# Fitting a minibinder to a bacterial CRM domain

A surface that mixes hydrocarbon with charge poses a double problem. A binder has to cover the greasy parts closely enough to exclude water, while giving nearby charged groups either a partner or room to stay solvated. The target here, a bacterial CRM domain-containing protein, presented such a site, with leucine, isoleucine and proline bordered by lysines and glutamates.

Target sequence: MSDMKQDVEELEGAPVLNSREKKFLKGLAHSLAVGVQIGKEDLTPSLIDATKLELDRHELVKVKIGKSSGLDKKEASEKLPLLTESSFVQLIGKTIVLYKENKEIVKDKRIRLPR

Starting binder sequence: MEEEELRKKVKEIERYLRKGDEEALYGVIAKFSEKELRKLARAFLLYEIYAREKGDYPSDPSWYDQAERLLRLVKRVIRKRKEKEEKQ

The predicted pose of the binder on its target:
């Protein structure tokens, strides 16, 4: 029915990234290692805090739904941006890519989105 | 909207959700800004997550669905607003 790699409509309620910004971030995320893994308890306060910490450190984070998790990937892709106050970038298989600008990071180390 | 004001609205909205009156709830939240709707949805999701960790089980057996119901209604409000803007 729908292309599962289409992403814009899944971002209702999250800060808006335009298609150029998403394309740029998808490119950066390609080689990125998984930063956070969702376990059998699914979404927990500690998972949300760990994800927010990773976003503060790196601005772009991969979150993987682990094999022991029963969490639906579409559910995770809708809830994580809201819970972590981040932007949805991409859902590939059971991996969710999130972005959050951190102006506290030295300007040379921040991700610079295309204008 | 301040965090304490938002917490009060979460409690009010939770009452509507428990009664299953989604149409009344939709009417209430349809007036919120997009940022307020996001904060509301986030607050409700966090409230349920923290309650679950404390073992504070709600009396309503359908509590698993409450945050998802609110999220669905929030998305409906936002979608209807975008459809109206696209007609212009």
């Amino acid at each position: 029915m729908s292309d599962m790699k289409q992403d814009v409509e899944e971002l209702e309620g999250a800060p808006v990234l335009n298609s150029r910004e998403k394309k740029f971030l998808k490119g950066l995320a390609h080689s990125l290692a998984v930063g956070v893994q969702i376990g059998k308890e699914d979404l927990t306060p500690s998972l949300i805090d760990a994800t927010k910490l990773e976003l503060d450190r790196h601005e772009l984070v991969k979150v993987k739904i682990g094999k022991s998790s029963g969490l639906d990937k579409k559910e995770a892709s809708e809830k994580l941006p809201l819970l972590t106050e981040s932007s949805f970038v991409q859902l590939i298989g059971k991996t969710i890519v999130l972005y959050k600008e951190n102006k506290e990071i030295v300007k040379d180390k921040r991700i610079r989105l295309p204008r | 909207m301040e965090e304490e004001e938002l917490r009060k609205k979460v409690k009010e909205i939770e009452r509507y959700l428990r009664k299953g009156d989604e149409e009344a709830l939709y009417g209430v939240i349809a007036k919120f800004s997009e940022k307020e709707l996001r904060k509301l949805a986030r607050a409700f999701l966090l409230y349920e997550i923290y309650a679950r960790e404390k073992g504070d089980y709600p009396s309503d057996p359908s509590w698993y669905d409450q945050a998802e119901r609110l999220l669905r209604l929030v998305k409906r409000v936002i979608r209807k607003r975008k459809e109206k803007e696209e007609k212009q």

All structures and outcomes here came from computer modelling, and none from an experiment.

The 88-residue binder met the target through its third and fourth helices. Each design was compared with the parent, meaning the best sequence up to that point. Substitutions always refer to the binder.

## Design 1: Y50P

Y50P was predicted to impair binding severely. The tyrosine, in helix 3, had rested against target P45, and with proline the complex could not be modelled reliably. Proline lacks a backbone hydrogen bond donor and probably disrupted the helix.

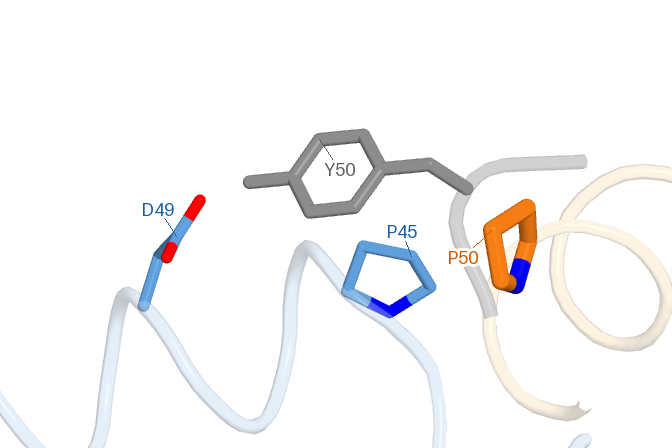
Y50P near target P45 and D49, with the old side chain gray, the new one orange and target residues blue. Here and below, any dashes link polar atoms that lie close in one sampled model; the text goes by what most predictions agree on, which may be fewer bonds.

## Design 2: Y50E

Glutamate at the same position left predicted binding about the same, and the parent stayed. E50 only grazed target P45, suggesting that the aromatic contact contributed little and that proline's cost lay in the backbone.

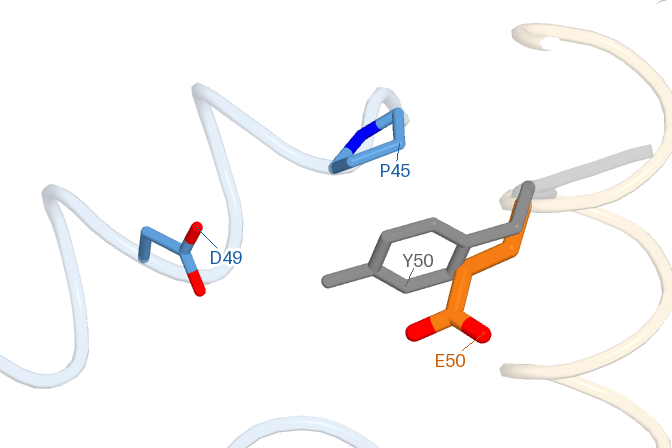
Y50E beside target P45 and D49.

## Design 3: R38I/R42N

R38I/R42N made no appreciable difference to predicted binding and was not kept. In helix 3, I38 only brushed target G13 and L82, which the arginine had lain against. N42 retained a hydrogen bond to the target L82 backbone but lost the arginine's packing and its salt bridge to target E85. Removing a positive charge near target K52 may have compensated.

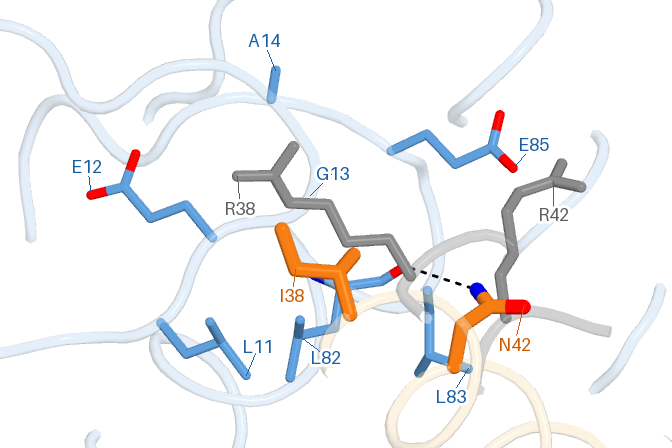
R38I/R42N with target L11 to A14, L82, L83 and E85.

## Design 4: R52Y/R79P

Together, R52Y/R79P were predicted to impair binding greatly, leaving no dependable placement for the binder. Its R52 had merely skimmed target L43, and its R79 had no lasting contact. Proline within helix 4 was the likelier cause, although neither substitution was tested alone.

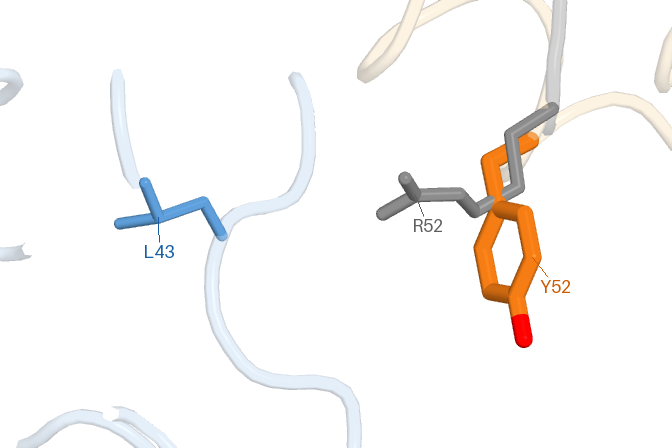
R52Y near target L43, overlaid on the parent's pose.

## Design 5: I49A

I49A was predicted to improve binding and became the parent. The isoleucine in helix 3 had touched target T44, P45, I48 and L83, whereas alanine met only P45. Elsewhere, binder R38 gained a hydrogen bond to the target E12 backbone. The smaller, helix-favoring residue may have let the binder settle more comfortably despite touching less of the target.

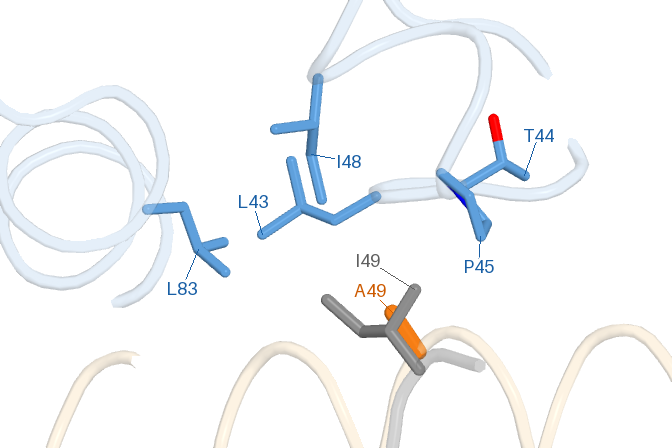
I49A with target L43, T44, P45, I48 and L83.

## Design 6: Y50Q/E53D

Predicted binding was impaired by Y50Q/E53D. Q50 made only glancing contact with target P45, while D53 still lay against it, as the glutamate had. Since position 50 had tolerated glutamate, suspicion fell on the shorter, less helix-friendly aspartate, but the pair was never separated.

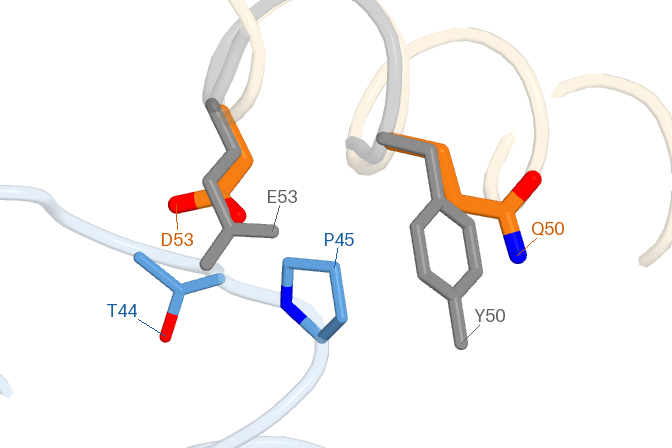
Y50Q/E53D beside target T44 and P45.

## Design 7: L46Y/A49S

With L46Y/A49S, the model predicted a large impairment of binding and found no convincing pose. Binder L46 had contacted target L83, and A49 had contacted target P45. Both substitutions brought hydroxyl groups to a nonpolar patch, and tyrosine added bulk, so either could have been responsible.

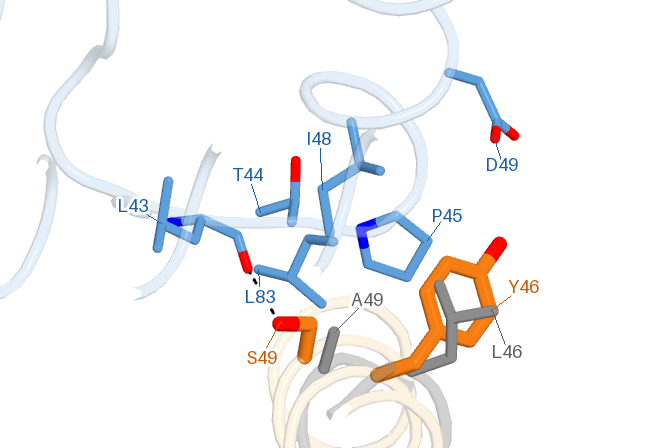
L46Y/A49S with target L43 to P45, I48, D49 and L83.

## Design 8: E53Y

E53Y was also predicted to impair binding sharply. Tyrosine touched target T44 as well as P45, but further up helix 3, R38 lost its hold on target E12 and A14, and R42 its packing against target L83. The ring may have nudged the helix out of its preferred fit.

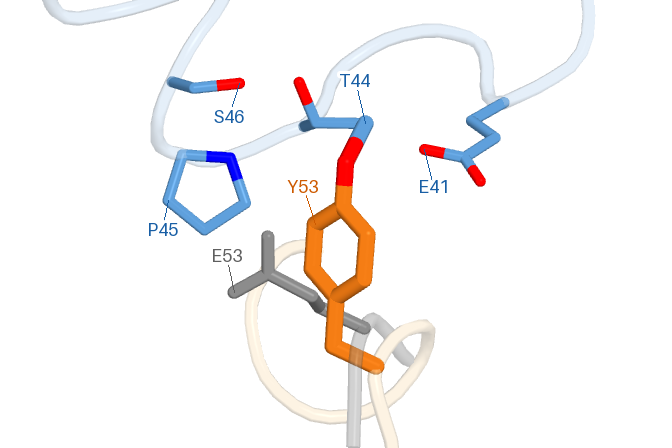
E53Y near target E41, T44, P45 and S46.

## Design 9: K82R

Predicted binding hardly changed with K82R, so the I49A parent remained. The lysine in helix 4 had brushed target V8 and E9, and arginine brushed only E9. The exchange preserved a positive charge at the edge of the interface.

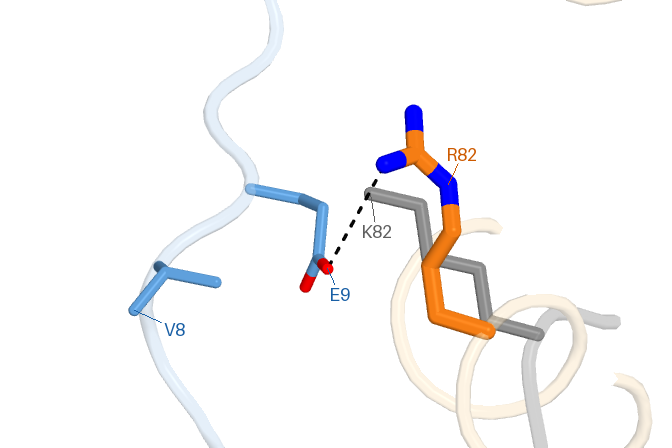
K82R near target V8 and E9.

## Design 10: L45A

L45A was predicted to impair binding drastically, and no trustworthy complex emerged. This helix 3 leucine had nestled against target K79, L82 and L83. A methyl group presumably could not cover two leucines and a lysine's hydrocarbon stem.

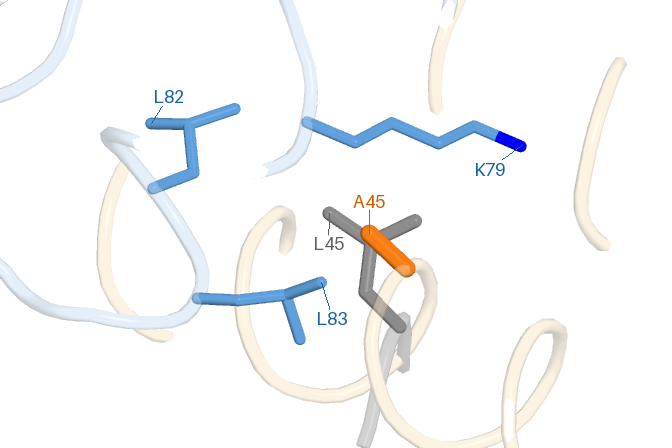
L45A with target K79, L82 and L83, overlaid on the parent's pose.

## Design 11: Y50E

On the I49A parent, Y50E again left predicted binding essentially unchanged and was set aside. Close contact with target P45 became marginal, reinforcing the idea that the ring was dispensable.

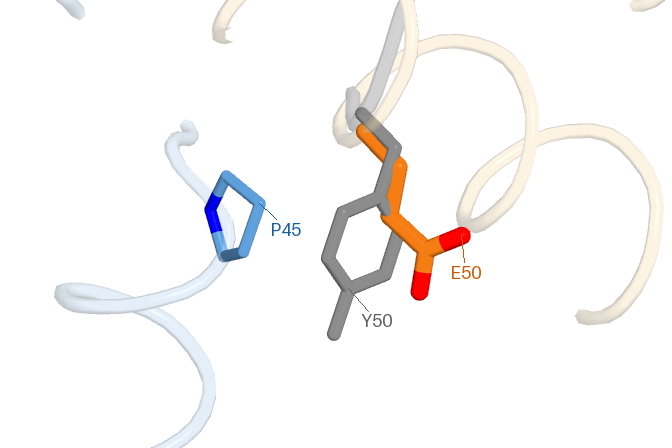
Y50E beside target P45.

## Design 12: E68A

The model predicted that E68A would impair binding. The helix 4 glutamate had formed a salt bridge with target K79, whereas alanine made no persistent contact and the binder shifted. That bridge apparently outweighed any repulsion from nearby target E75.

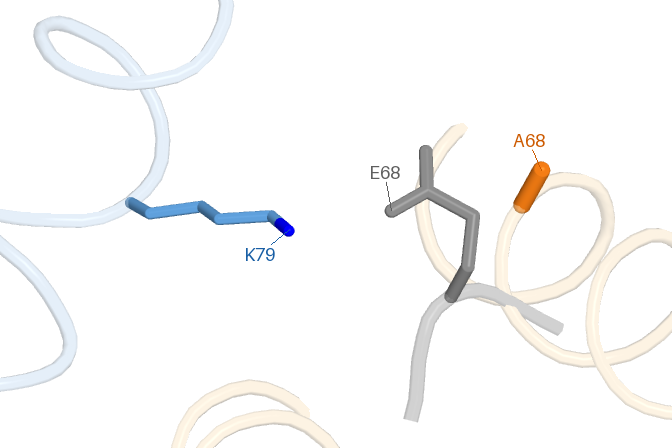
E68A near target K79.

## Design 13: K82Q

K82Q was predicted to impair binding too. Glutamine lost the lysine's faint contacts with target V8 and E9, and binder R38 left target A14. Because arginine had been tolerated, a positive charge near this acidic stretch of the target may have helped at a distance.

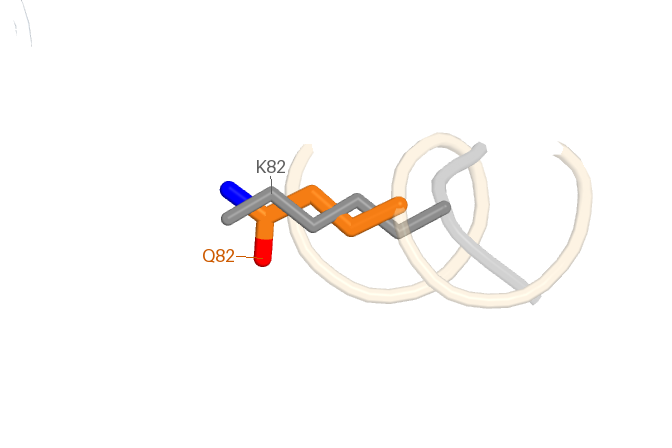
K82Q, with the parent overlaid on the new pose and no target residue close enough to draw.

## Design 14: Y47K/R52K

Y47K/R52K was predicted to improve binding, and both helix 3 substitutions passed into the parent. Neither lysine engaged the target consistently. Y47 had not either, while R52 had formed a salt bridge with target D42 in the outgoing parent.

Elsewhere, binder E48 gained a salt bridge to target K79, binder A41 settled against target L82, and binder V74 left target L11. The benefit therefore seemed indirect and could not be assigned to either lysine.

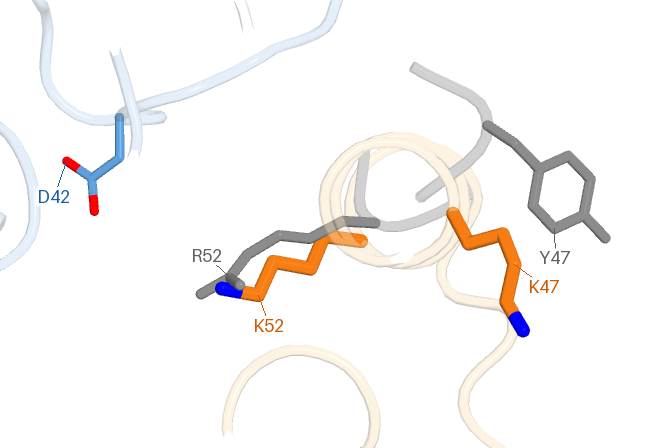
Y47K/R52K near target D42.

## Design 15: F44L/K82R

A large impairment of binding was predicted for F44L/K82R. The binder shifted, although its R82 now lay against target E10 and hydrogen-bonded to that backbone. Neither residue at position 44 held the target, so the contacts did not explain the loss. The phenylalanine may have supported the binder's own fold.

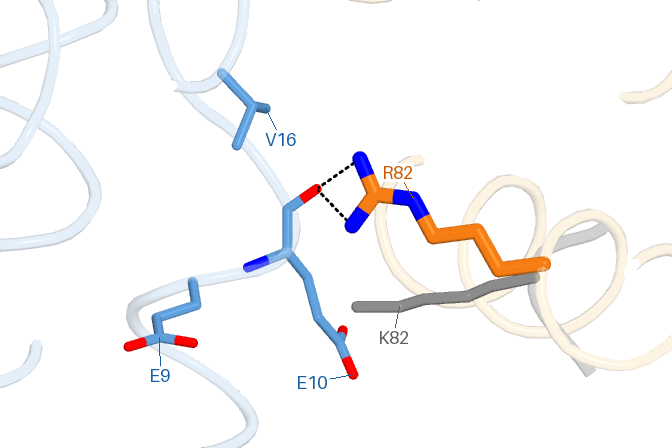
K82R near target E9, E10 and V16, with the parent overlaid on the new pose.

## Design 16: K82R

Alone, K82R had little effect on predicted binding and was not adopted. Arginine formed hydrogen bonds to the backbone of target E9 and E10, where lysine had no regular contact, yet brought no net gain. This implicated F44L, alone or in combination, in the previous loss.

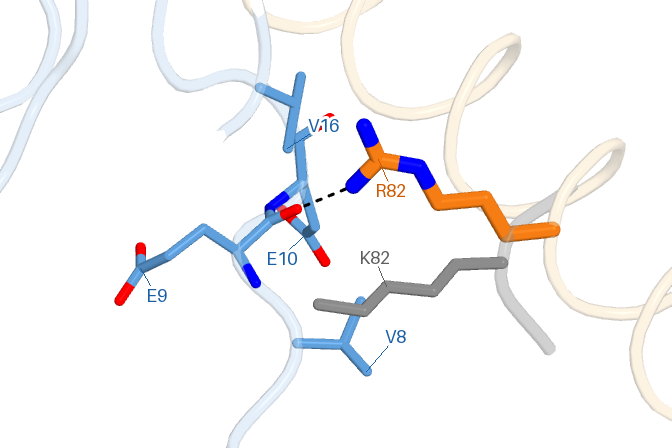
K82R with target V8, E9, E10 and V16.

## Design 17: S59A

S59A was predicted to be neutral for binding, and the parent stood. Neither side chain at this loop position stayed in touch with the target, so the hydroxyl seemed unnecessary.

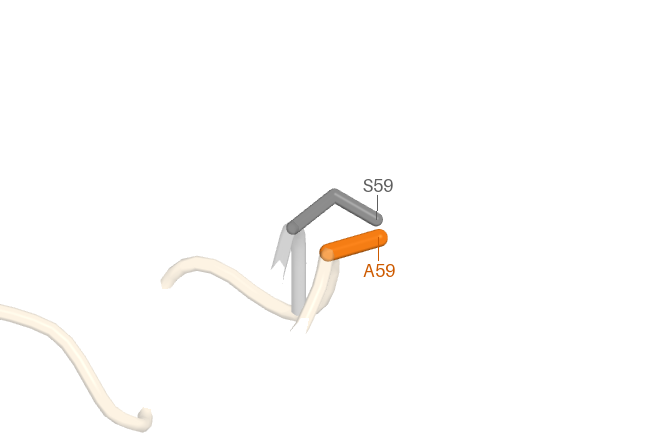
S59A, with the parent overlaid on the new pose and no target residue within drawing range.

## Design 18: V74A

Predicted binding held level with V74A, which was not retained. The helix 4 valine had no stable contact in this parent, and alanine only skimmed target L11, consistent with a peripheral position.

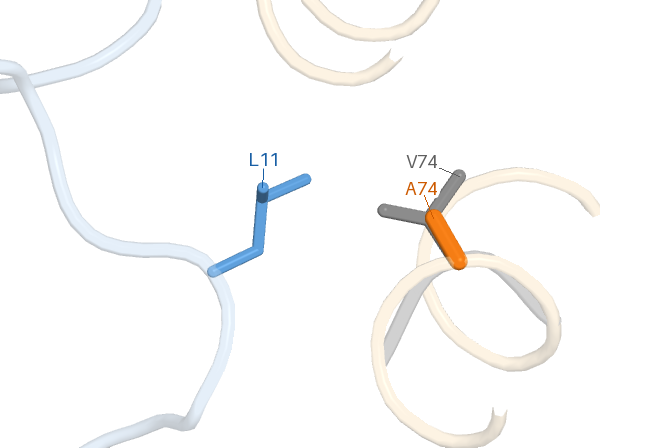
V74A near target L11, with the parent overlaid on the new pose.

## The resulting binder

Design 14, carrying Y47K/I49A/R52K, was the best overall. It was predicted to bind far better than the starting sequence, with a confidently modelled interface.

Final binder sequence: MEEEELRKKVKEIERYLRKGDEEALYGVIAKFSEKELRKLARAFLLKEAYAKEKGDYPSDPSWYDQAERLLRLVKRVIRKRKEKEEKQ

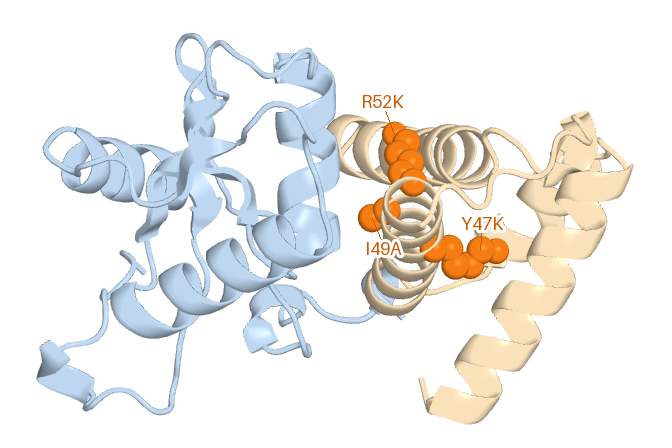
The final complex, with the target pale blue, the binder pale orange and the substituted side chains as orange spheres.

## What this target asks of a binder

The predictions favored a nonpolar helix face over target L82, L83 and the stem of K79. Binder L45 was its clearest anchor, flanked by A41 and L46. Facing target P45, they favored small alanine at binder position 49 and glutamate at 53, while position 50 accepted tyrosine or glutamate.

Around that patch, the preferred design paired binder E48 and E68 with target K79, binder K75 with target E78, and binder R42 with target E85. Of these, only E68 was tested alone, and it mattered, whereas R42 could be replaced along with R38. The predictions also favored a positive residue at binder position 82 and the lysine pair at 47 and 52.

They argued against proline in the contacting helices, shrinking L45, placing tyrosine at 53, combining L46Y with A49S, and probably replacing F44 with leucine. Added contacts were an unreliable guide, since the fit of the whole helix appeared to count for more than the reach of any one side chain.